Antibody Fv variants against an ESAT-6-like protein

The target was an ESAT-6-like protein from Listeria; the sequence may be one domain of it.
Target sequence: MAGVVRLSPDELRSKSQTYDRSANEIDQILSTLTNLQNELHDIWEGQAMQQFEAQFGELKPKVQSFSDLLNQIGGQLRDVAQIVEETDQQIAGKMGFQ
Starting design, an antibody Fv, with VH and VL each numbered sequentially from its first residue: VH: DVQLVESGGGLVQPGGSRKLSCAASGFSFKIYEMHWVRQAPEKGLEWVAYITEDGDITYYADTVKGRFTISRDNPKNTLFLQMTSLRSEDTAMYYCARQKMSEYYYNFAMGVWGAGTTVTVSS VL: DIQLTQSPASLAVSLGQRVTISCRASESVSFGSKNRLQWYQQKPGQPPKLLIYAASNLESGVPARFSGSGSGTDFSLNIHPVEEDDIAMYFCQQGFNQPLTFGGGTKLEIK

In silico complex, binder last:
């Protein structure tokens, strides 16, 4: 085997939080822009507003998907942390160092 | 045996200063985001401040911004709240709280709390 | 700032009954299926204890008779069956926007 896996489960879990924190910030930005879009709809009429609404309607789900992807990456890193932790426990049990 | 223990409270005159400490034990302090939350006598909970695990990002409630500073010493497993320009409305029980690590998405849930330390600001 | 309004402010019920506590936010604390709303229990002389996170997820060690539901601006904490150990204040908390805010609390008593 090329080498011993040198991952700290705790550090990996901590680093994963950056992805979830970033997703949260994106969610905040999109929420703010959605509220603004609703306000503009109430005070602005015409074809230009209709095109703007259409563009925002196409943008919103793409941004939501990116935020969800960041959460998925965070979850994947936490899954790796769990696997490393479980593997270490299995090795310790086989060595009888309890 | 996850534990948070606050200290440094007491009686303080208006305009005074006080530094609260929160000693953490039983877990890896350096990987957790932390909060201070206060509760005035017979009142509800008020979030005060937040700090990331490395201390790089902090947020404050508007009621304390510019007067309070949250900080941490990860080698010593200690969270701090430096309070200055204290006012009577700062009288409260101050809790140290550990943020729950995200499982699904970030929500700022506070999963572990200390017993609190009381700050009384009185002439 | 997102204001959280809890109702009722207090209530007294008999052991074994169902309690529903409401939390209403001044603006949505949800984003898609993400609900950034927590529930805490605070017994007299004790710090708050996390019960429910992300609207409906039960914190480890919390009895299954507690449950949470809701989305957007309207959330509920349900306790059934109510036991004597449940005498406490209950608070909701939103984690959607800074500053983080708590509801005003709901006092639960047993008749």
């Amino acid at each position: 085997m090329a080498g011993v896996v040198r991952l700290s489960p705790d550090e990996l879990r901590s680093k994963s939080q950056t992805y979830d924190r970033s997703a949260n910030e994106i969610d905040q930005i999109l929420s703010t822009l959605t509220n603004l879009q609703n306000e503009l709809h109430d005070i602005w009429e015409g074809q230009a507003m209709q095109q703007f609404e259409a563009q925002f309607g196409e943008l919103k789900p793409k941004v939501q998907s990116f935020s969800d992807l960041l959460n998925q990456i965070g979850g994947q890193l936490r899954d790796v942390a769990q696997i490393v932790e479980e593997t270490d426990q299995q090795i310790a049990g086989k060595m009888g160092f309890q | 045996d996850v534990q948070l223990v606050e200290s440094g409270g007491g009686l303080v005159q208006p305009g005074g200063s006080r530094k609260l400490s929160c000693a953490a034990s039983g877990f890896s302090f350096k990987i957790y985001e932390m909060h201070w939350v206060r509760q005035a006598p017979e009142k509800g909970l008020e979030w005060v401040a937040y700090i990331t695990e490395d201390g790089d990002i902090t947020y404050y409630a508007d009621t304390v911004k510019g007067r309070f500073t949250i900080s941490r010493d990860n080698p010593k497993n200690t969270l701090f709240l430096q309070m200055t320009s204290l006012r009577s409305e700062d009288t409260a029980m101050y809790y140290c709280a550990r943020q729950k690590m995200s499982e699904y998405y970030y929500n700022f849930a506070m999963g572990v709390w200390g017993a609190g330390t009381t700050v009384t600001v009185s002439s | 700032d997102i204001q959280l309004t809890q109702s009722p402010a207090s209530l007294a019920v008999s052991l074994g009954q169902r309690v529903t506590i409401s939390c209403r936010a001044s603006e949505s604390v949800s984003f898609g299926s993400k609900n950034r709303l927590q529930w805490y229990q605070q017994k007299p002389g004790q710090p708050p204890k996390l019960l429910i996170y992300a609207a409906s997820n039960l914190e480890s060690g919390v009895p299954a008779r507690f449950s949470g539901s809701g989305s957007g601006t309207d959330f509920s904490l349900n306790i059934h069956p109510v036991e004597e150990d449940d005498i406490a204040m209950y608070f909701c908390q939103q984690g959607f926007n800074q500053p983080l805010t708590f509801g005003g609390g709901t006092k639960l008593e047993i008749k």
No laboratory measurement stands behind anything below: the structures and the binding outcomes alike are computed predictions.

1. The first variant carried VH T52->E + VL F31->S. In the starting design, T52 in CDR-H2 sat near target R21 with almost no contact, while F31 in CDR-L1 lay against target D27, L30 and Q64. The variant ranked better than the start and became the running best. E52 formed a salt bridge with target R21. S31 gave up the contacts with L30 and Q64 but hydrogen-bonded to D27. A small polar side chain plausibly suits the charged D27, though the two edits were not separated.

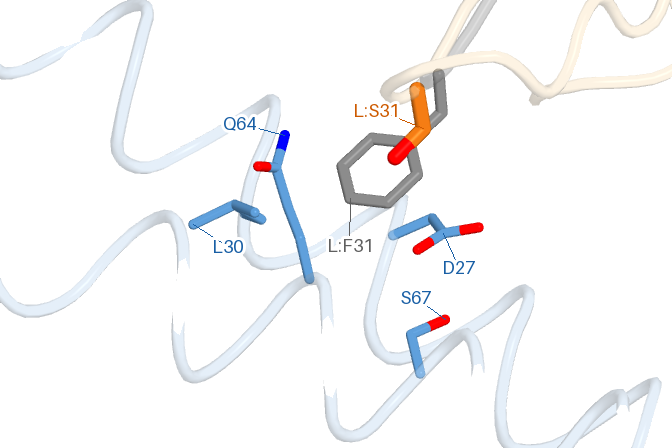
Close-up of VL F31->S with target D27, L30, Q64 and S67; the old side chain is gray, the new one orange and the target's residues blue. Only one of the repeated predictions is pictured each time, with dashes for its possible hydrogen bonds; only those that persist from model to model count as bonds in the text.

2. Next came VH S28->T + S102->T + Y106->I with VL R36->Y. S28 hydrogen-bonded to target D10. S102 hydrogen-bonded to Q17, touched D20 and made a backbone hydrogen bond to R78. Y106 packed against D20, R21 and N24. VL R36 contacted N24 and held D27 in a salt bridge. This variant was a better predicted binder and replaced the running best. I106 now packed against Q17, D20 and R78, with a backbone hydrogen bond to D20. Y36 kept its contact with N24 and traded the salt bridge for a hydrogen bond to D27. T28 lost its hydrogen bond, and T102 retained only the backbone one. The new I106 contacts may have contributed, but four edits moved together and none can be credited alone.

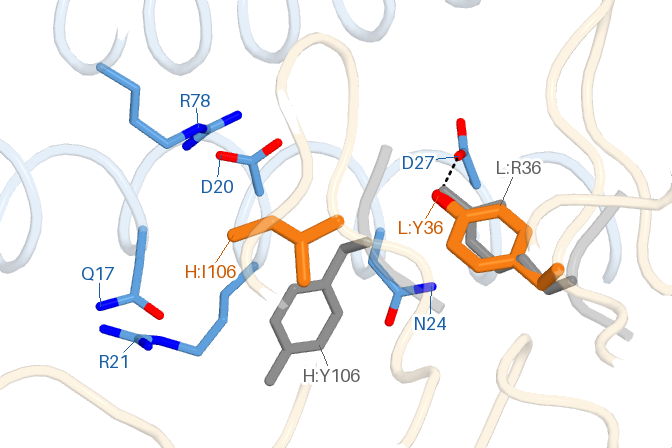
Close-up of VH Y106->I and VL R36->Y with target Q17, D20, R21, N24, D27 and R78.

3. Two VH isoleucines were exchanged: I31->E + I106->Q. I31 in CDR-H1 packed on target D10, R13 and S14, and its backbone hydrogen-bonded to Q17. I106 had the contacts just described. The pair was predicted to be strongly deleterious, so the running best stayed. E31 still touched D10 and S14 but lost R13 and the backbone bond to Q17. Q106 reached only D20 and R21, and nearby M101 and E103 let go of R78. E31 placed a negative charge beside the negative D10, a likely source of repulsion, although Q106 may share the blame.

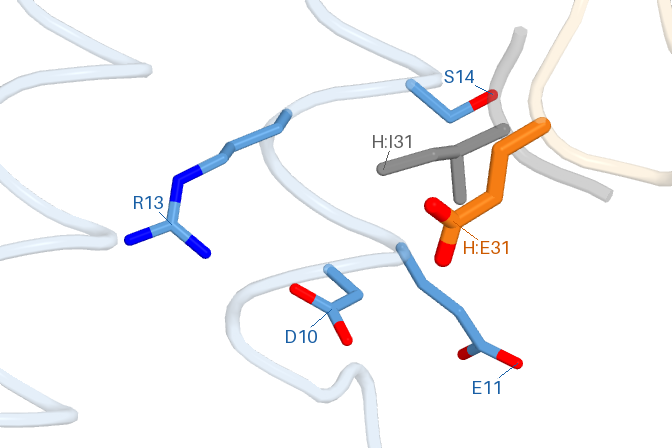
Close-up of VH I31->E with target D10, E11, R13 and S14.

4. The VH edits here were E53->R + Y105->T. E53 in CDR-H2 hydrogen-bonded to target S14 and formed a salt bridge with R21; Y105 in CDR-H3 packed on N71. The variant ranked far worse and was dropped. The model could not place either new side chain dependably, so there were no contacts to interpret. From charge alone, an arginine at 53 would be expected to sit poorly near target R21.

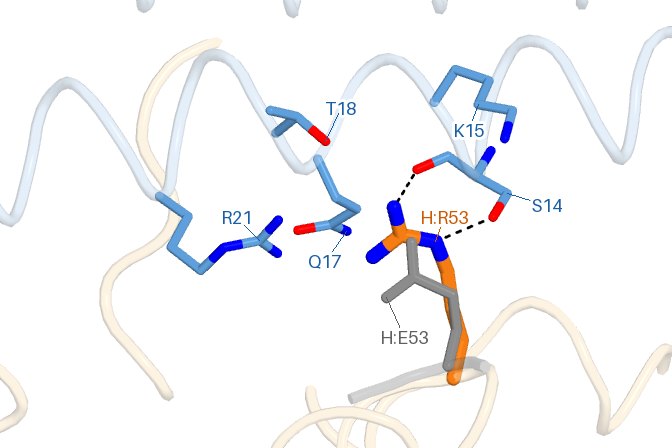
Close-up of VH E53->R with target S14, K15, Q17, T18 and R21.

5. This variant joined VH E33->T + VL G32->R. E33 in CDR-H1 formed a salt bridge with target R21, and G32 in CDR-L1 gave a backbone hydrogen bond to Q64. Together the edits were predicted to bind more weakly, and the running best was kept. T33 sat near R21 with little contact. R32 packed on Q64 and gained a salt bridge with D68, but its backbone bond was gone. The new salt bridge evidently did not rescue the variant; losing the negative charge opposite R21 is one plausible cost.

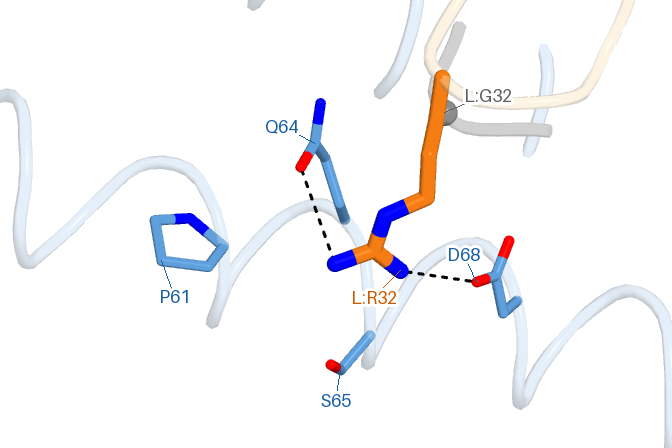
Close-up of VL G32->R with target P61, Q64, S65 and D68.

6. Both acids were shortened and two other positions changed: VH E33->D + E53->D + I106->Y with VL F96->Y. E33 and E53 each had a salt bridge with target R21. I106 packed on Q17, D20 and R78. F96 in CDR-L3 packed on D27, Q28 and S31, with backbone hydrogen bonds to N24 and Q28. The variant ranked worse and was not carried forward. Both aspartates kept their salt bridges. Y106 lost Q17 and R78, while Y96 exchanged its packing for a hydrogen bond to S31. The weaker packing at 106 and 96 may explain the result, but four edits leave that open.

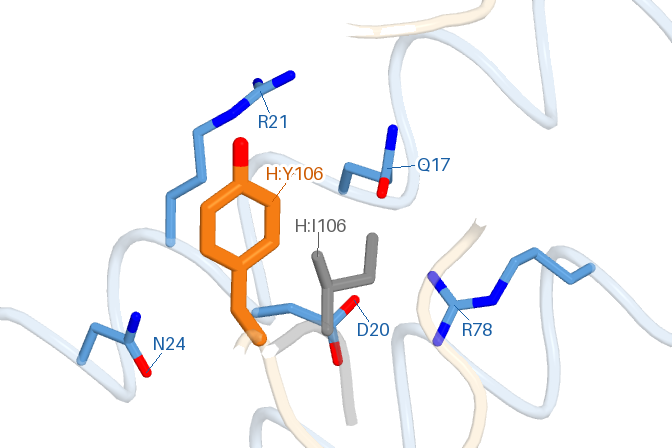
Close-up of VH I106->Y with target Q17, D20, R21, N24 and R78.

7. Here VH E33->R + Y105->S met VL S31->A + N97->S. E33 paired with target R21, Y105 packed on N71, S31 hydrogen-bonded to D27 and Q64, and N97 in CDR-L3 packed on Q28. The set was expected to hurt binding, so the running best stood. R33 hydrogen-bonded to the backbone of Q17 but lay close to R21, and E53 lost its own salt bridge with R21. A31 kept only packing on D27; S105 and S97 held their old contacts. Positive charge crowding R21 is the likeliest problem, though A31 also gave up two hydrogen bonds.

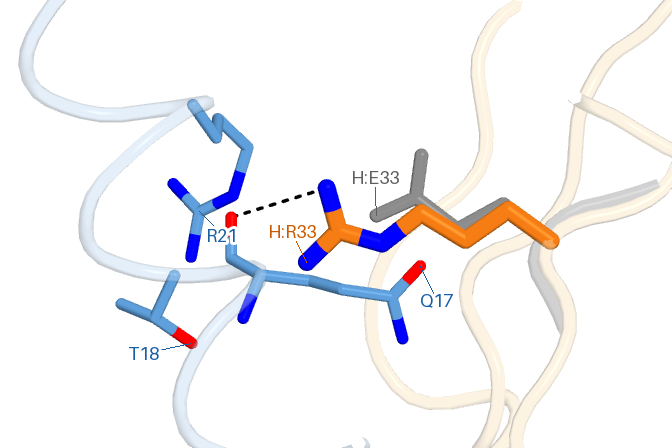
Close-up of VH E33->R with target Q17, T18 and R21.

8. The edits were VH Y104->D + VL F96->R. Y104 in CDR-H3 packed on target N71 and Q72 and made a backbone hydrogen bond to R78; F96 packed on D27, Q28 and S31. The variant was a far poorer predicted binder, and the running best did not change. D104 hovered near D20, N71 and R78 without firm contact. R96 hydrogen-bonded to the backbone of D27 but lost the packing of the phenylalanine. Two aromatic contacts disappeared at once, which probably mattered, in proportions that cannot be assigned.

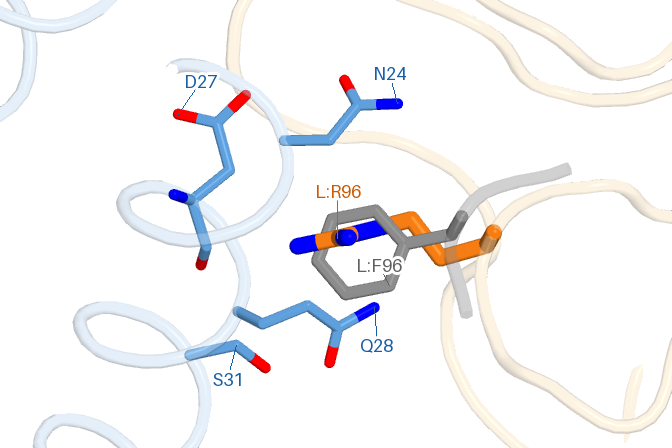
Close-up of VL F96->R with target N24, D27, Q28 and S31.

9. Four VH edits were combined: E53->L + T102->L + Y105->R + I106->Y. E53 bonded to target S14 and R21, T102 made a backbone hydrogen bond to R78, Y105 packed on N71, and I106 packed on Q17, D20 and R78. The outcome was predicted to be deleterious, and the running best remained. L53 packed on R13 and Q17, L102 had no steady contact, and Y106 shifted to D20, R21 and N24. R105 touched D20 but sat beside R78. Leucine cannot replace the charge that E53 offered R21, one probable loss among several.

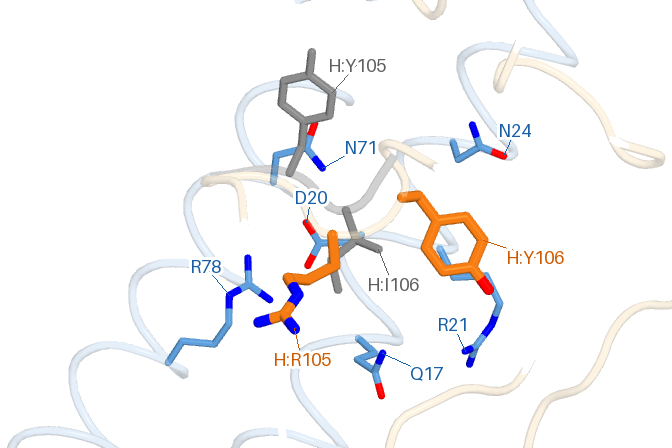
Close-up of VH I106->Y and Y105->R with target Q17, D20, R21, N24, N71 and R78.

10. Two serines went in: VH E52->S + VL N97->S. E52, introduced in the first variant, had a salt bridge with target R21, and N97 packed on Q28. This variant was predicted to bind more tightly and became the running best. S52 barely met R21, yet Y50 now hydrogen-bonded to it and E33 and E53 still paired with it. E33 also packed on Q17, and E53 on S14. S97 kept the contact with Q28. The remaining acids may have made E52 dispensable, but the contacts do not show which edit helped.

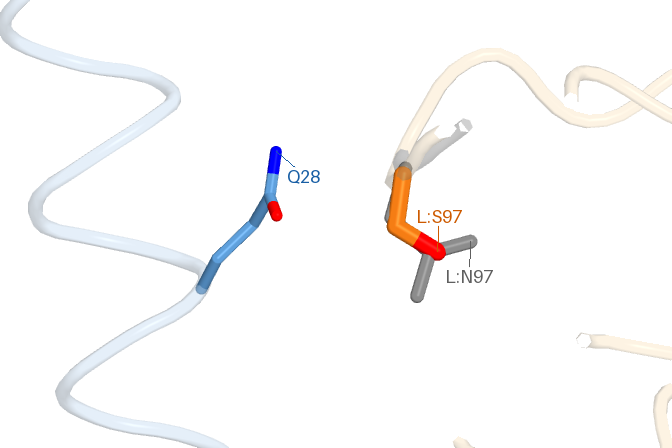
Close-up of VL N97->S with target Q28.

11. In VH, I31->H + Y105->S were tried. I31 packed on target D10 and R13 with a backbone hydrogen bond to Q17, and Y105 packed on N71. The variant ranked far worse, leaving the running best in place. H31 hydrogen-bonded to D10 and still touched R13, but the backbone bond was lost. S105 left N71 for a hydrogen bond to Q17, and I106 lost its contacts with Q17 and its backbone bond to D20. New polar contacts apparently did not offset the lost packing, with the two edits unresolved.

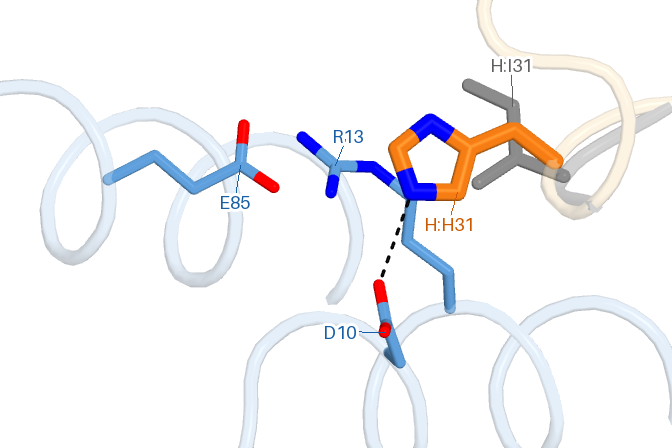
Close-up of VH I31->H with target D10, R13 and E85, the old binder laid onto the new pose.

12. The VH pair was E53->K + I106->F. E53 packed on target S14 and Q17 and paired with R21; I106 packed on Q17, D20 and R78 and bonded to D20 through its backbone. Predicted binding was weaker, and the edits were discarded. K53 stayed on S14 but brought a positive charge close to R21. F106 touched Q17, D20 and R21, losing R78 and the backbone bond. Repulsion at R21 is a reasonable suspect, with F106 a possible second.

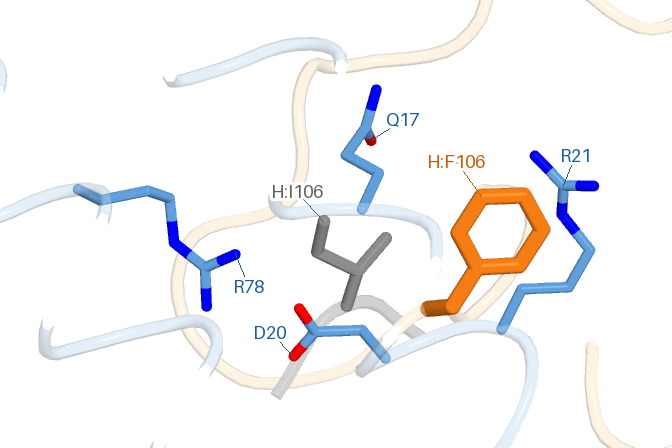
Close-up of VH I106->F with target Q17, D20, R21 and R78.

13. This variant paired VH F108->Q + VL S31->N. F108 in CDR-H3 packed on target N24, and S31 hydrogen-bonded to D27 and Q64. It ranked worse, so the running best held. Q108 scarcely met N24, whereas N31 reproduced every contact of S31. Elsewhere, Y50 lost R21 and G32 lost its backbone bond to Q64. The missing aromatic contact at 108 is the more visible change, but N31 was not cleared.

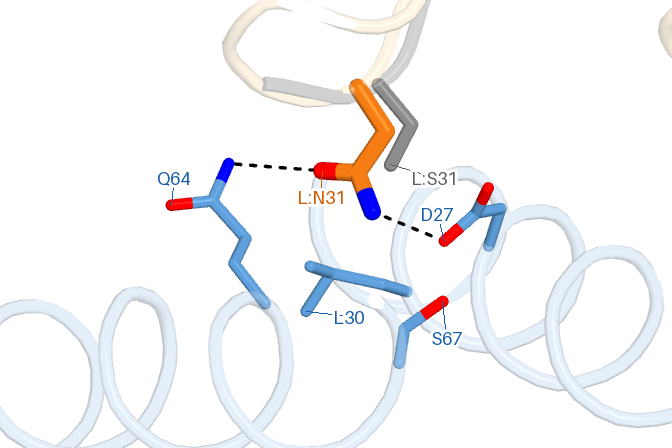
Close-up of VL S31->N with target D27, L30, Q64 and S67.

14. Two glutamates were introduced: VH Y105->E + VL G32->E. Y105 packed on target N71, and the backbone of G32 hydrogen-bonded to Q64. The variant was predicted to bind much more weakly and was set aside. E105 lost N71 and ended near D20 without a real contact; neighboring Y104 also left N71. E32 packed on Q64 but lost the backbone bond. An acid near the acidic D20 is unlikely to be welcome, though either edit could have done the damage.

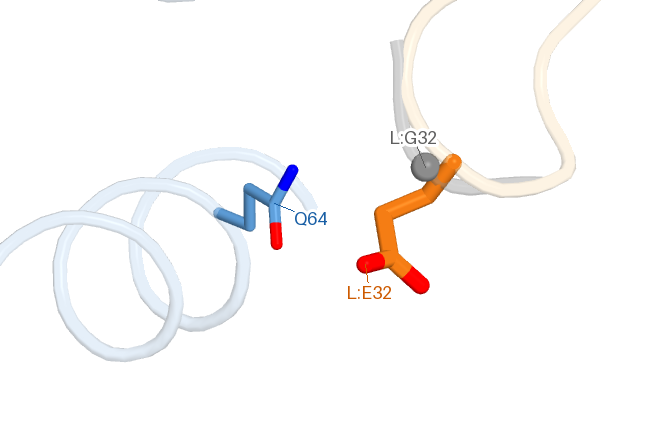
Close-up of VL G32->E with target Q64.

15. The VH edits were I31->M + F108->H. I31 packed on target D10 and R13 and bonded to Q17 through its backbone; F108 packed on N24. The pair was a poorer predicted binder, and the running best was retained. M31 kept D10 and R13 but not the backbone bond, and H108 hardly touched N24. Y50 and E53 also lost contacts, with R21 and S14 respectively. Similar greasy character at 31 was not enough here, perhaps because of the lost backbone bond or the change at 108.

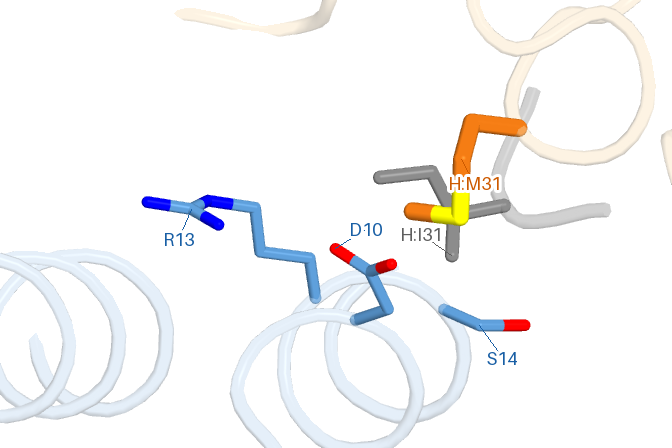
Close-up of VH I31->M with target D10, R13 and S14.

The overall best was the variant from trial 10, predicted to be far better than the start. Relative to the start it carried VH S28->T + T52->S + S102->T + Y106->I and VL F31->S + R36->Y + N97->S.
Final design: VH: DVQLVESGGGLVQPGGSRKLSCAASGFTFKIYEMHWVRQAPEKGLEWVAYISEDGDITYYADTVKGRFTISRDNPKNTLFLQMTSLRSEDTAMYYCARQKMTEYYINFAMGVWGAGTTVTVSS VL: DIQLTQSPASLAVSLGQRVTISCRASESVSSGSKNYLQWYQQKPGQPPKLLIYAASNLESGVPARFSGSGSGTDFSLNIHPVEEDDIAMYFCQQGFSQPLTFGGGTKLEIK

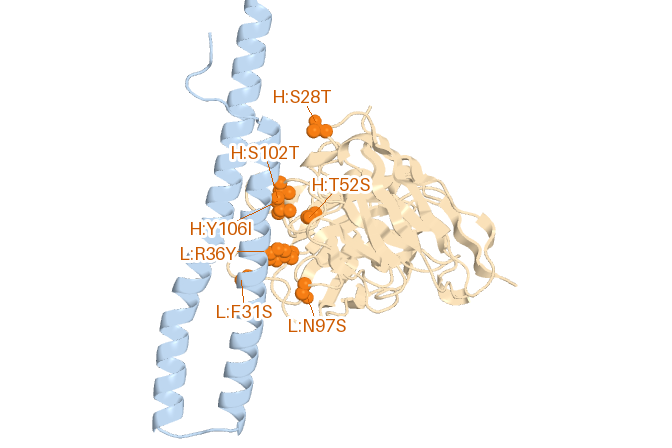
The whole final complex, with the target pale blue, the binder pale orange and the side chains that differ from the start as orange spheres.

What this target wants from a binder, as far as the predictions favor anything, is charge matched to its helical surface and well-kept packing between the charges. Target R21 favors acids at VH 33 and 53: every variant that put a neutral or positive residue at either position ranked worse, always with companion edits. Glutamate is the safer choice, since aspartate kept the salt bridges but appeared only in a losing group. VH 52 is less decisive, as both E and S appeared in improved variants. On the VL side, K34 was never varied; it formed salt bridges with target D27 and D68 and is worth keeping.

Isoleucine is favored at VH 31 and 106. E, H and M at 31, and Q, Y and F at 106, all came in losing variants, and each lost the isoleucine's backbone bond to Q17 or D20. Aromatics are favored at VH 104 and 105 against N71, at VH 108 against N24, and at VL 96 against D27, Q28 and S31. VL 32 favors glycine, whose backbone bond to Q64 vanished with R or E. S31, Y36 and S97 in VL fit the final interface, but their separate worth is untested.

The predictions advise against positive charge near target R21, negative charge near D10 or D20, and trading established packing for a single new polar contact. Because every variant combined edits, these remain leanings; single-edit variants would be the way to test them.